Side-chain substitutions in a nanobody against a Micromonosporaceae DUF317 domain-containing protein

The target is a DUF317 domain-containing protein from Micromonosporaceae: MTIGMRSARPLATADRWRPPLDYYLIRAPEAAADVEALVVEEFVRAADWTTVGLRGAVWTPSEPGWWSSAAHHRALRTDPGLRARVVPVDRAGAEATHRRLGGGPLPDETTLRDRFDDEQSFPVTTPLRLGPVEVPDGFADRRVYRVLFAGDPPTHRLPEVAAAPGRRQVGVDRFDWTLRRVGPGLAWSLDLTVLLAAAADHTVGPVLHELTSAVRRCGLLPVTTERFA

The starting nanobody, numbered sequentially along the chain: QVQLVETGGGSVQAGDSLTLSCAASERISSFTSLGWYRQVPGKEREPVAALHIRSGFRNYADSVEGRFTISRDNAKNTMYLRMSSLKPEDTAVYYCAAGVPSRGGDDELYWGQGTQVTVSS

Folding the sequences together gives this model.
């Protein structure tokens, strides 16, 4: 059941960084060069940046206008026929396609979000902890995130996927990540360890978004972001 | 120690359906994922289906997509694999597996002992 009634954007966290929207084209099943739809979506984030919802809208040239269906956005991940036709694009690519297909200029992200009438909710769960939480000297907090992805990268992208592990210092905060297959080996995940120097966590959202977007550009579809510490 | 027990294997004809069960000694919520693998003698064990517990997301190998369905019953602490439209190439020993995160970042897998499925033409 969706309680995602159309609503105005809350103003409670105006200082909090907000991820840009994700854009996809849906290729026609019989003519891969043709575009049947443009998808715009975003994950709804809890205070700790974990996923609590997915919402968005779809534009089709054959029935102009924007419509919203949480079920459709979930089907991008779960329906193999549909998933095979999903192509990630940036906003500029989305706008070029929207203009070419008779839609005119792509509305700005504020306007697009006003069309997000339906939302898939996700359960809110506490982090899974595998033992005592050990925070290294010099840090105030340690978190472990897992971003789950649907699909497989095309063969020509495998070297980029294999090179995905890394580390970064952002100010006084430290980030280490790896991309690997998880569970029975049928899914991909980005596992991110975060060391925060203070209580502030403003660096987490942007780094999560940047890393998730890099994997998305390799052809994998984000499903959830969860905490395991 | 996590223990997994597969049941429901057997011999069937091509086109038939069969449902496998996997009972776990731990609560299903203790895992990050549950899944099924299969193995034909002389070949590597291959993944068949996965259920990611907290997200509810399910994956299938290409060879079984559309024919097999993974599900769970939390009250019975049991995972299922419903196999329909079975083919002779589905003949294998089927193993259930459960994943938990390890301190090293990789998931640790626990395995059942397997159940034989044989599909005759």
């Amino acid at each position: 059941m969706t309680i995602g009634m159309r609503s105005a954007r809350p103003l409670a966290t105006a200082d909090r960084w907000r991820p840009p929207l994700d854009y996809y084209l849906i290729r026609a099943p019989e003519a891969a060069a043709d575009v049947e739809a443009l998808v715009v979506e975003e994950f709804v984030r809890a205070a700790d940046w974990t996923t609590v919802g997915l919402r968005g809208a779809v534009w089709t040239p054959s029935e102009p206008g924007w419509w919203s269906s949480a079920a459709h956005h979930r089907a991008l991940r779960t329906d193999p026929g549909l998933r095979a036709r999903v192509v990630p694009v940036d906003r500029a690519g989305a706008e070029a396609t929207h203009r070419r297909l008779g839609g005119g200029p792509l509305p700005d992200e504020t306007t697009l979000r006003d069309r997000f009438d339906d939302e898939q909710s996700f359960p809110v769960t506490t982090p899974l902890r595998l033992g005592p939480v050990e925070v290294p000297d010099g840090f105030a907090d340690r978190r472990v995130y897992r971003v789950l992805f649907a699909g497989d990268p095309p063969t020509h992208r495998l070297p980029e996927v294999a090179a995905a592990p890394g580390r970064r210092q952002v100010g006084v905060d430290r980030f280490d990540w790896t991309l690997r297959r998880v569970g029975p080996g049928l899914a991909w995940s980005l596992d991110l360890t975060v060391l925060l120097a203070a209580a502030a966590d403003h660096t987490v959202g942007p780094v999560l978004h940047e890393l998730t977007s890099a994997v998305r550009r390799c052809g994998l579809l984000p499903v959830t972001t969860e905490r395991f510490a | 120690q996590v223990q997994l027990v597969e049941t429901g294997g057997g011999s069937v004809q091509a086109g038939d359906s069969l449902t496998l069960s996997c009972a776990a000694s731990e609560r299903i919520s203790s895992f990050t994922s549950l899944g099924w693998y299969r193995q034909v003698p002389g070949k590597e064990r291959e993944p068949v289906a996965a259920l990611h517990i907290r997200s509810g997301f399910r994956n299938y190998a290409d060879s079984v997509e559309g024919r097999f369905t993974i599900s769970r019953d939390n009250a019975k602490n049991t995972m299922y694999l419903r196999m329909s439209s079975l083919k002779p190439e589905d003949t294998a020993v089927y193993y259930c597996a459960a994943g938990v995160p390890s301190r090293g970042g990789d998931d640790e897998l626990y395995w059942g002992q397997g159940t034989q499925v044989t599909v005759s033409s």

All structures and binding outcomes here are computed predictions, not measurements.

The first design makes the substitution P101R in CDR3, where the nanobody's Pro101 rests against the target's Leu128, Leu130 and Phe228. Its predicted classification is strongly affinity-reducing relative to the starting sequence, which remains the incumbent, or best design so far. No reliable bound arrangement emerges. A long, charged side chain is probably a poor replacement for a compact ring on this greasy patch, and the loop also loses proline's stiffness.

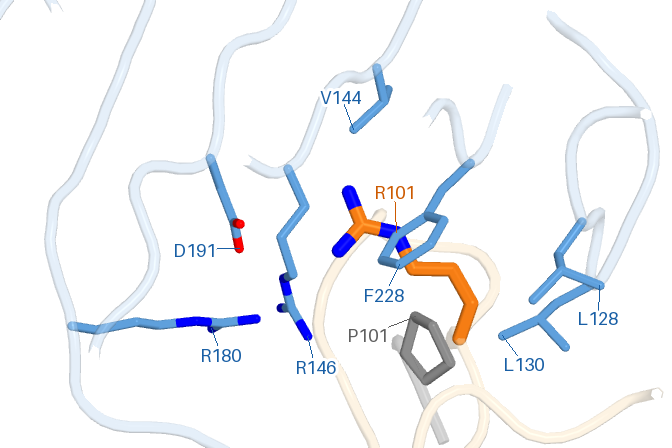
P101R near the target's Leu128, Leu130 and Phe228, with the old side chain gray, the new one orange and target residues blue. Dashes in these pictures mark polar contacts in a single prediction; the discussion ignores those that don't recur across predictions.

Next is D107M, also in CDR3, where Asp107 forms a salt bridge with the target's Arg146. In silico, affinity falls far below the incumbent's, and the complex cannot be placed with confidence. Methionine has no charge to offer the arginine, so the lost ion pair is the likely cause.

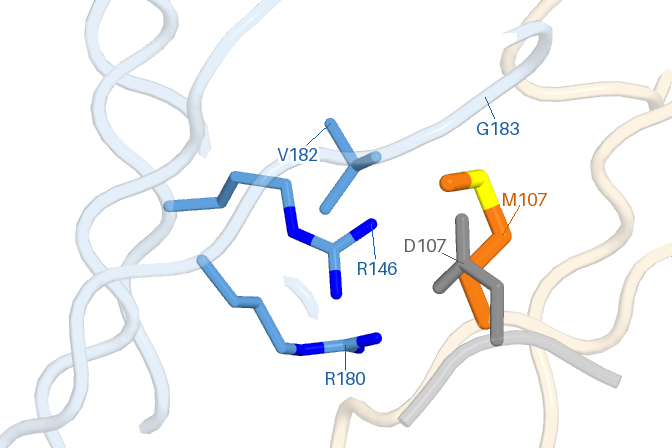
D107M with the target's Arg146, Arg180 and Val182.

D107K puts lysine in place of that same partner of Arg146. The target is expected to be bound much worse than by the incumbent, again without a dependable structure. Lysine removes the salt bridge and brings a positive charge toward the target's arginines. Since neutral methionine also fares badly, the missing carboxylate may be explanation enough. Asp107 stays.

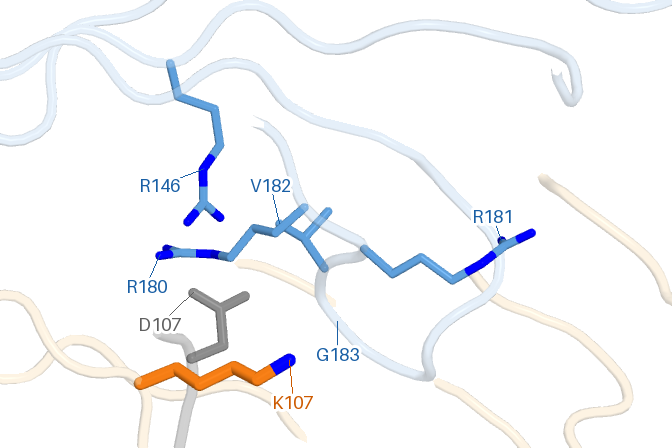
D107K laid onto the incumbent's pose, near the target's Arg146 and Arg180.

S33L/R54F changes two loops. Ser33 in CDR1 only grazes the target's Gly183 and Pro184, while Arg54 in CDR2 hydrogen-bonds to the target's Thr125 and the backbone of Thr126 and Arg227. With this pair, the modelled binder grips the target far worse, and no convincing complex forms. Phenylalanine cannot make those hydrogen bonds, and leucine may crowd the target's loop, but their effects cannot be separated. Neither is kept.

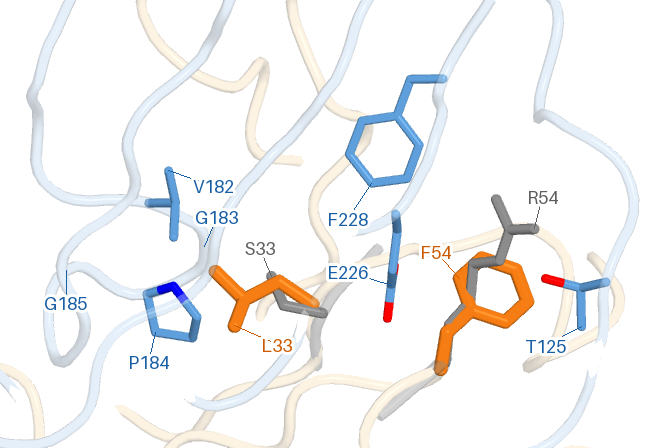
S33L/R54F laid onto the incumbent's pose, with the target's Thr125, Gly183, Pro184 and Glu226.

F57Q replaces a CDR2 ring that nestles among the target's Arg77, Thr78, Leu148, Ala150 and Val223. Predicted affinity turns out much lower, and the binding mode is uncertain. This pocket between a helix and the strands probably needs a broad, flat, largely nonpolar occupant, which flexible, polar glutamine cannot supply. The incumbent stands.

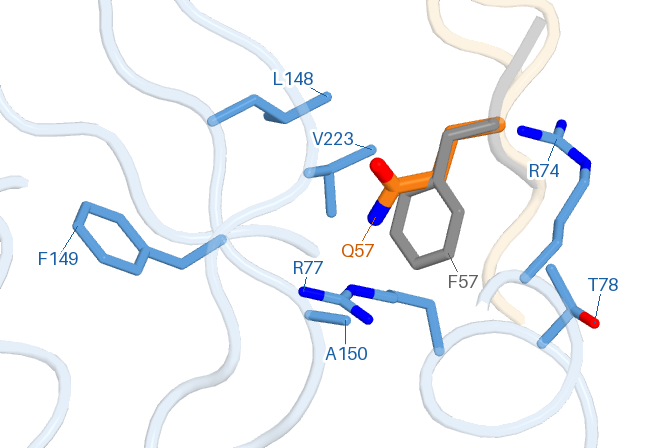
F57Q laid onto the incumbent's pose, among the target's Arg77, Thr78, Leu148, Ala150 and Val223.

In N59W, the residue replaced is CDR2's Asn59, which lies against the target's Leu186. The prediction classes it as affinity-reducing. Trp59 covers the target's Pro184, Gly185 and Leu186 and hydrogen-bonds to the Pro184 backbone, but the nanobody shifts. Framework Tyr37 loses its hydrogen bond and packing with Pro184, and framework Pro47 slides from Leu186 to Pro184. Even with a new salt bridge from Arg54 to the target's Glu226, the bulky ring seems to displace more than it adds, so it is dropped.

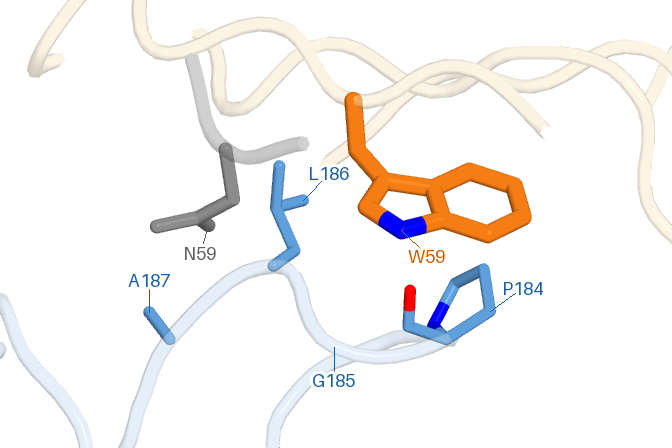
N59W beside the target's Pro184, Gly185 and Leu186.

L34V/P101A trims Leu34 in CDR1, which just brushes the target's Pro184, and Pro101, which covers Leu128, Leu130 and Phe228. Computed affinity declines relative to the incumbent. Val34 still brushes Pro184, while Ala101 reaches only Leu130. New packing of the nanobody's Asp107 on Val182 and Leu109 on Pro184 does not compensate. Losing the proline would fit the P101R result, though L34V may contribute. Both are discarded.

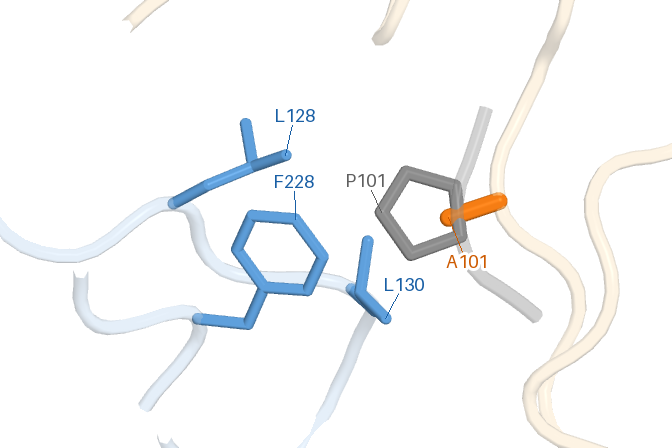
The P101A substitution with the target's Leu128, Leu130 and Phe228.

H52F/S55A alters CDR2, where His52 contacts the target's Leu148 and Ser55 contacts its Thr224. The target is predicted to be bound far better, and this design becomes the incumbent. Phe52 keeps Leu148 and also reaches Val182, Gly183 and Ala187, while Ala55 stays on Thr224. The gain comes despite Arg54 losing its bond to the Arg227 backbone and Asn59 its packing on Leu186. Fuller coverage of a hydrophobic surface by phenylalanine is a plausible reason, but neither substitution is tested alone.

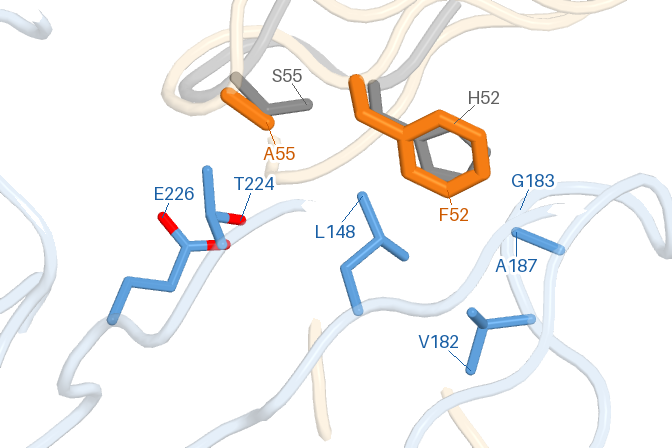
H52F/S55A with the target's Leu148, Val182, Gly183, Ala187 and Thr224.

On that background, S33E lengthens a serine that only skims the target's Gly183. The modelled grip is about the same. Glu33 hydrogen-bonds to the Gly183 backbone, and Ala55 gains a backbone hydrogen bond to the target's Glu226. These bonds may only repay the cost of taking polar groups out of water. Ser33 is retained.

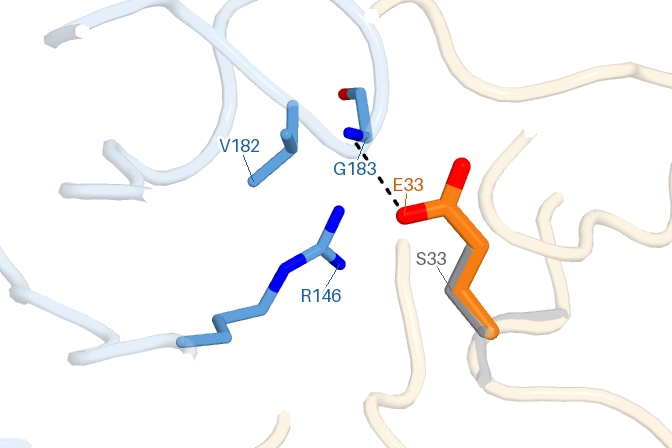
S33E near the target's Arg146, Val182 and Gly183.

F57Y adds a hydroxyl to the ring held among the target's Arg77, Thr78, Leu148, Ala150 and Val223. Predicted affinity comes out higher, making this the new incumbent. Tyr57 preserves all that packing and adds a hydrogen bond to the target's Arg83. Read alongside F57Q, this suggests that a polar group is welcome provided the aromatic ring still fills the pocket.

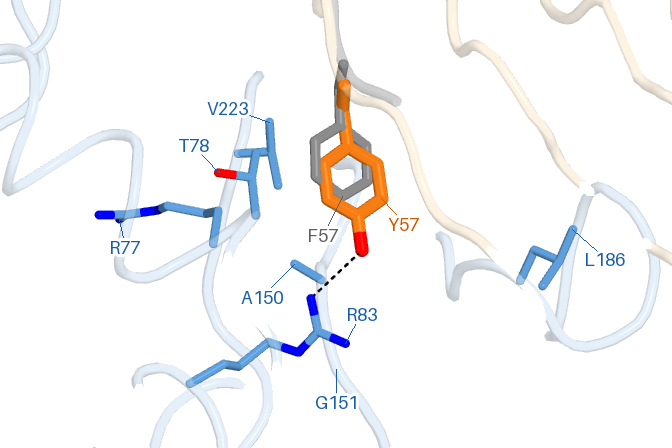
F57Y with the target's Arg77, Thr78, Arg83, Ala150 and Val223.

T32Y enlarges CDR1's Thr32, which in the incumbent touches the target's Leu128 and Phe228. Its computed classification is affinity-enhancing, and it is carried forward. Tyr32 gives up Leu128 but lies against Arg146, Glu226 and Phe228, and the nanobody's Arg103 gains a hydrogen bond to the target's Pro132 backbone. Tyrosine likely suits this mixed surface because it can pack against both an aromatic ring and the stems of charged side chains.

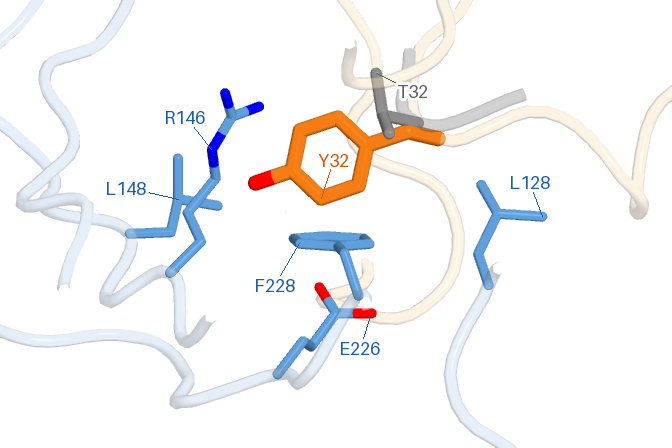
T32Y with the target's Leu128, Arg146, Glu226 and Phe228.

R103S shortens the CDR3 arginine that makes this bond to Pro132. In silico, affinity is on par with the incumbent's. Ser103 has no lasting contact with the target, so the bond appears to be worth little and is unlikely to explain the gain from T32Y. The incumbent keeps Arg103.

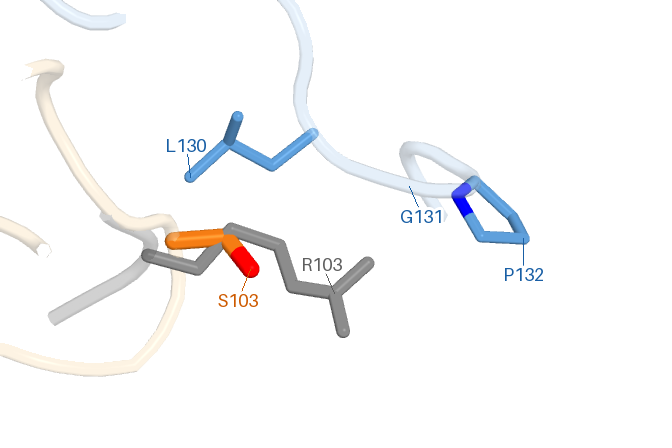
R103S near the target's Leu130, Gly131 and Pro132.

R54K swaps one basic residue for another in CDR2, where Arg54 now leans on the target's Thr125 and Glu226. The target should be bound about as well as before, according to the prediction. Lys54 keeps Glu226 and trades Thr125 for Pro123, packing against it and hydrogen-bonding to its backbone. Either long, positive side chain seems to serve, and Arg54 stays.

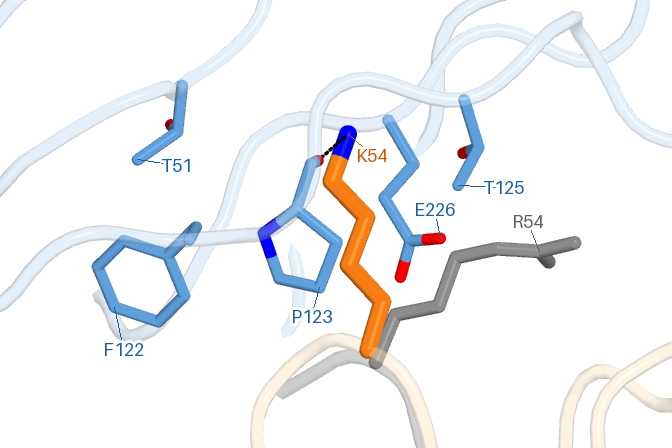
R54K with the target's Pro123, Thr125 and Glu226.

N59L/G105T replaces Asn59, now hydrogen-bonded to the target's Leu186 backbone, and CDR3's Gly105, whose backbone bonds to the target's Arg180. The binder is predicted to grip worse, so the pair is not adopted. Leu59 exchanges the hydrogen bond for packing on Leu186 and Ala187, while Thr105 keeps the bond to Arg180. As with tryptophan, a larger hydrophobic residue at 59 may be a poor trade, but threonine could also strain a loop shaped around glycine.

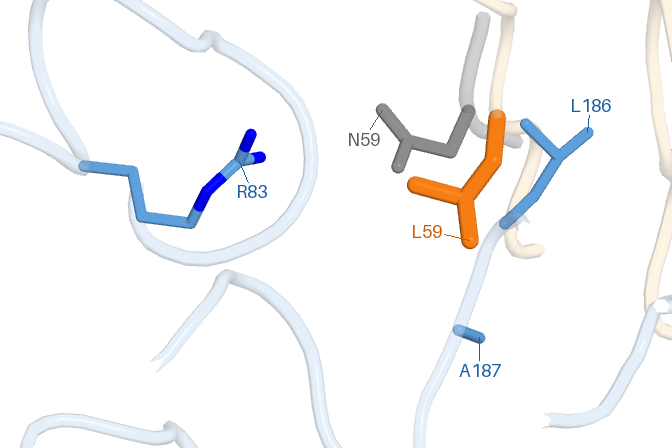
The N59L substitution with the target's Arg83, Leu186 and Ala187.

The best design overall carries T32Y/H52F/S55A/F57Y. It is predicted to bind far better than the starting nanobody, with a confidently modelled interface, although the bond from Tyr57 to Arg83 does not appear in this final model and remains tentative.

Its sequence is: QVQLVETGGGSVQAGDSLTLSCAASERISSFYSLGWYRQVPGKEREPVAALFIRAGYRNYADSVEGRFTISRDNAKNTMYLRMSSLKPEDTAVYYCAAGVPSRGGDDELYWGQGTQVTVSS

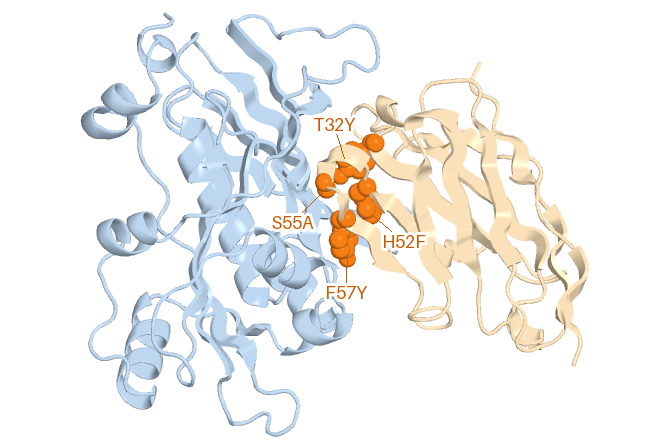
The final complex, with the target pale blue, the nanobody pale orange and side chains that differ from the start shown as orange spheres.

For this target, the predictions favor aromatic residues at three nanobody positions: tyrosine at 57 in the pocket around the target's Leu148, Ala150 and Val223, phenylalanine at 52 over Leu148 and Val182 (tested together with Ala55), and tyrosine at 32 against Arg146 and Phe228. They also favor keeping Asp107 paired with the target's Arg146 and Pro101 against Phe228. The nanobody's Asp106 forms a salt bridge with Arg180, and its Tyr37 and Pro47 rest on Pro184 and Leu186, though none of these three is varied.

There is some freedom at nanobody positions 33 (serine or glutamate), 54 (arginine or lysine) and 103 (arginine or serine), where changing the hydrogen bonds makes little predicted difference. The predictions argue against removing the negative charge at 107, the aromatic ring at 57 or the proline at 101, and against bulky hydrophobic residues in place of Asn59. The S33L/R54F and N59L/G105T pairs are also disfavored, with the responsible substitution unresolved in each.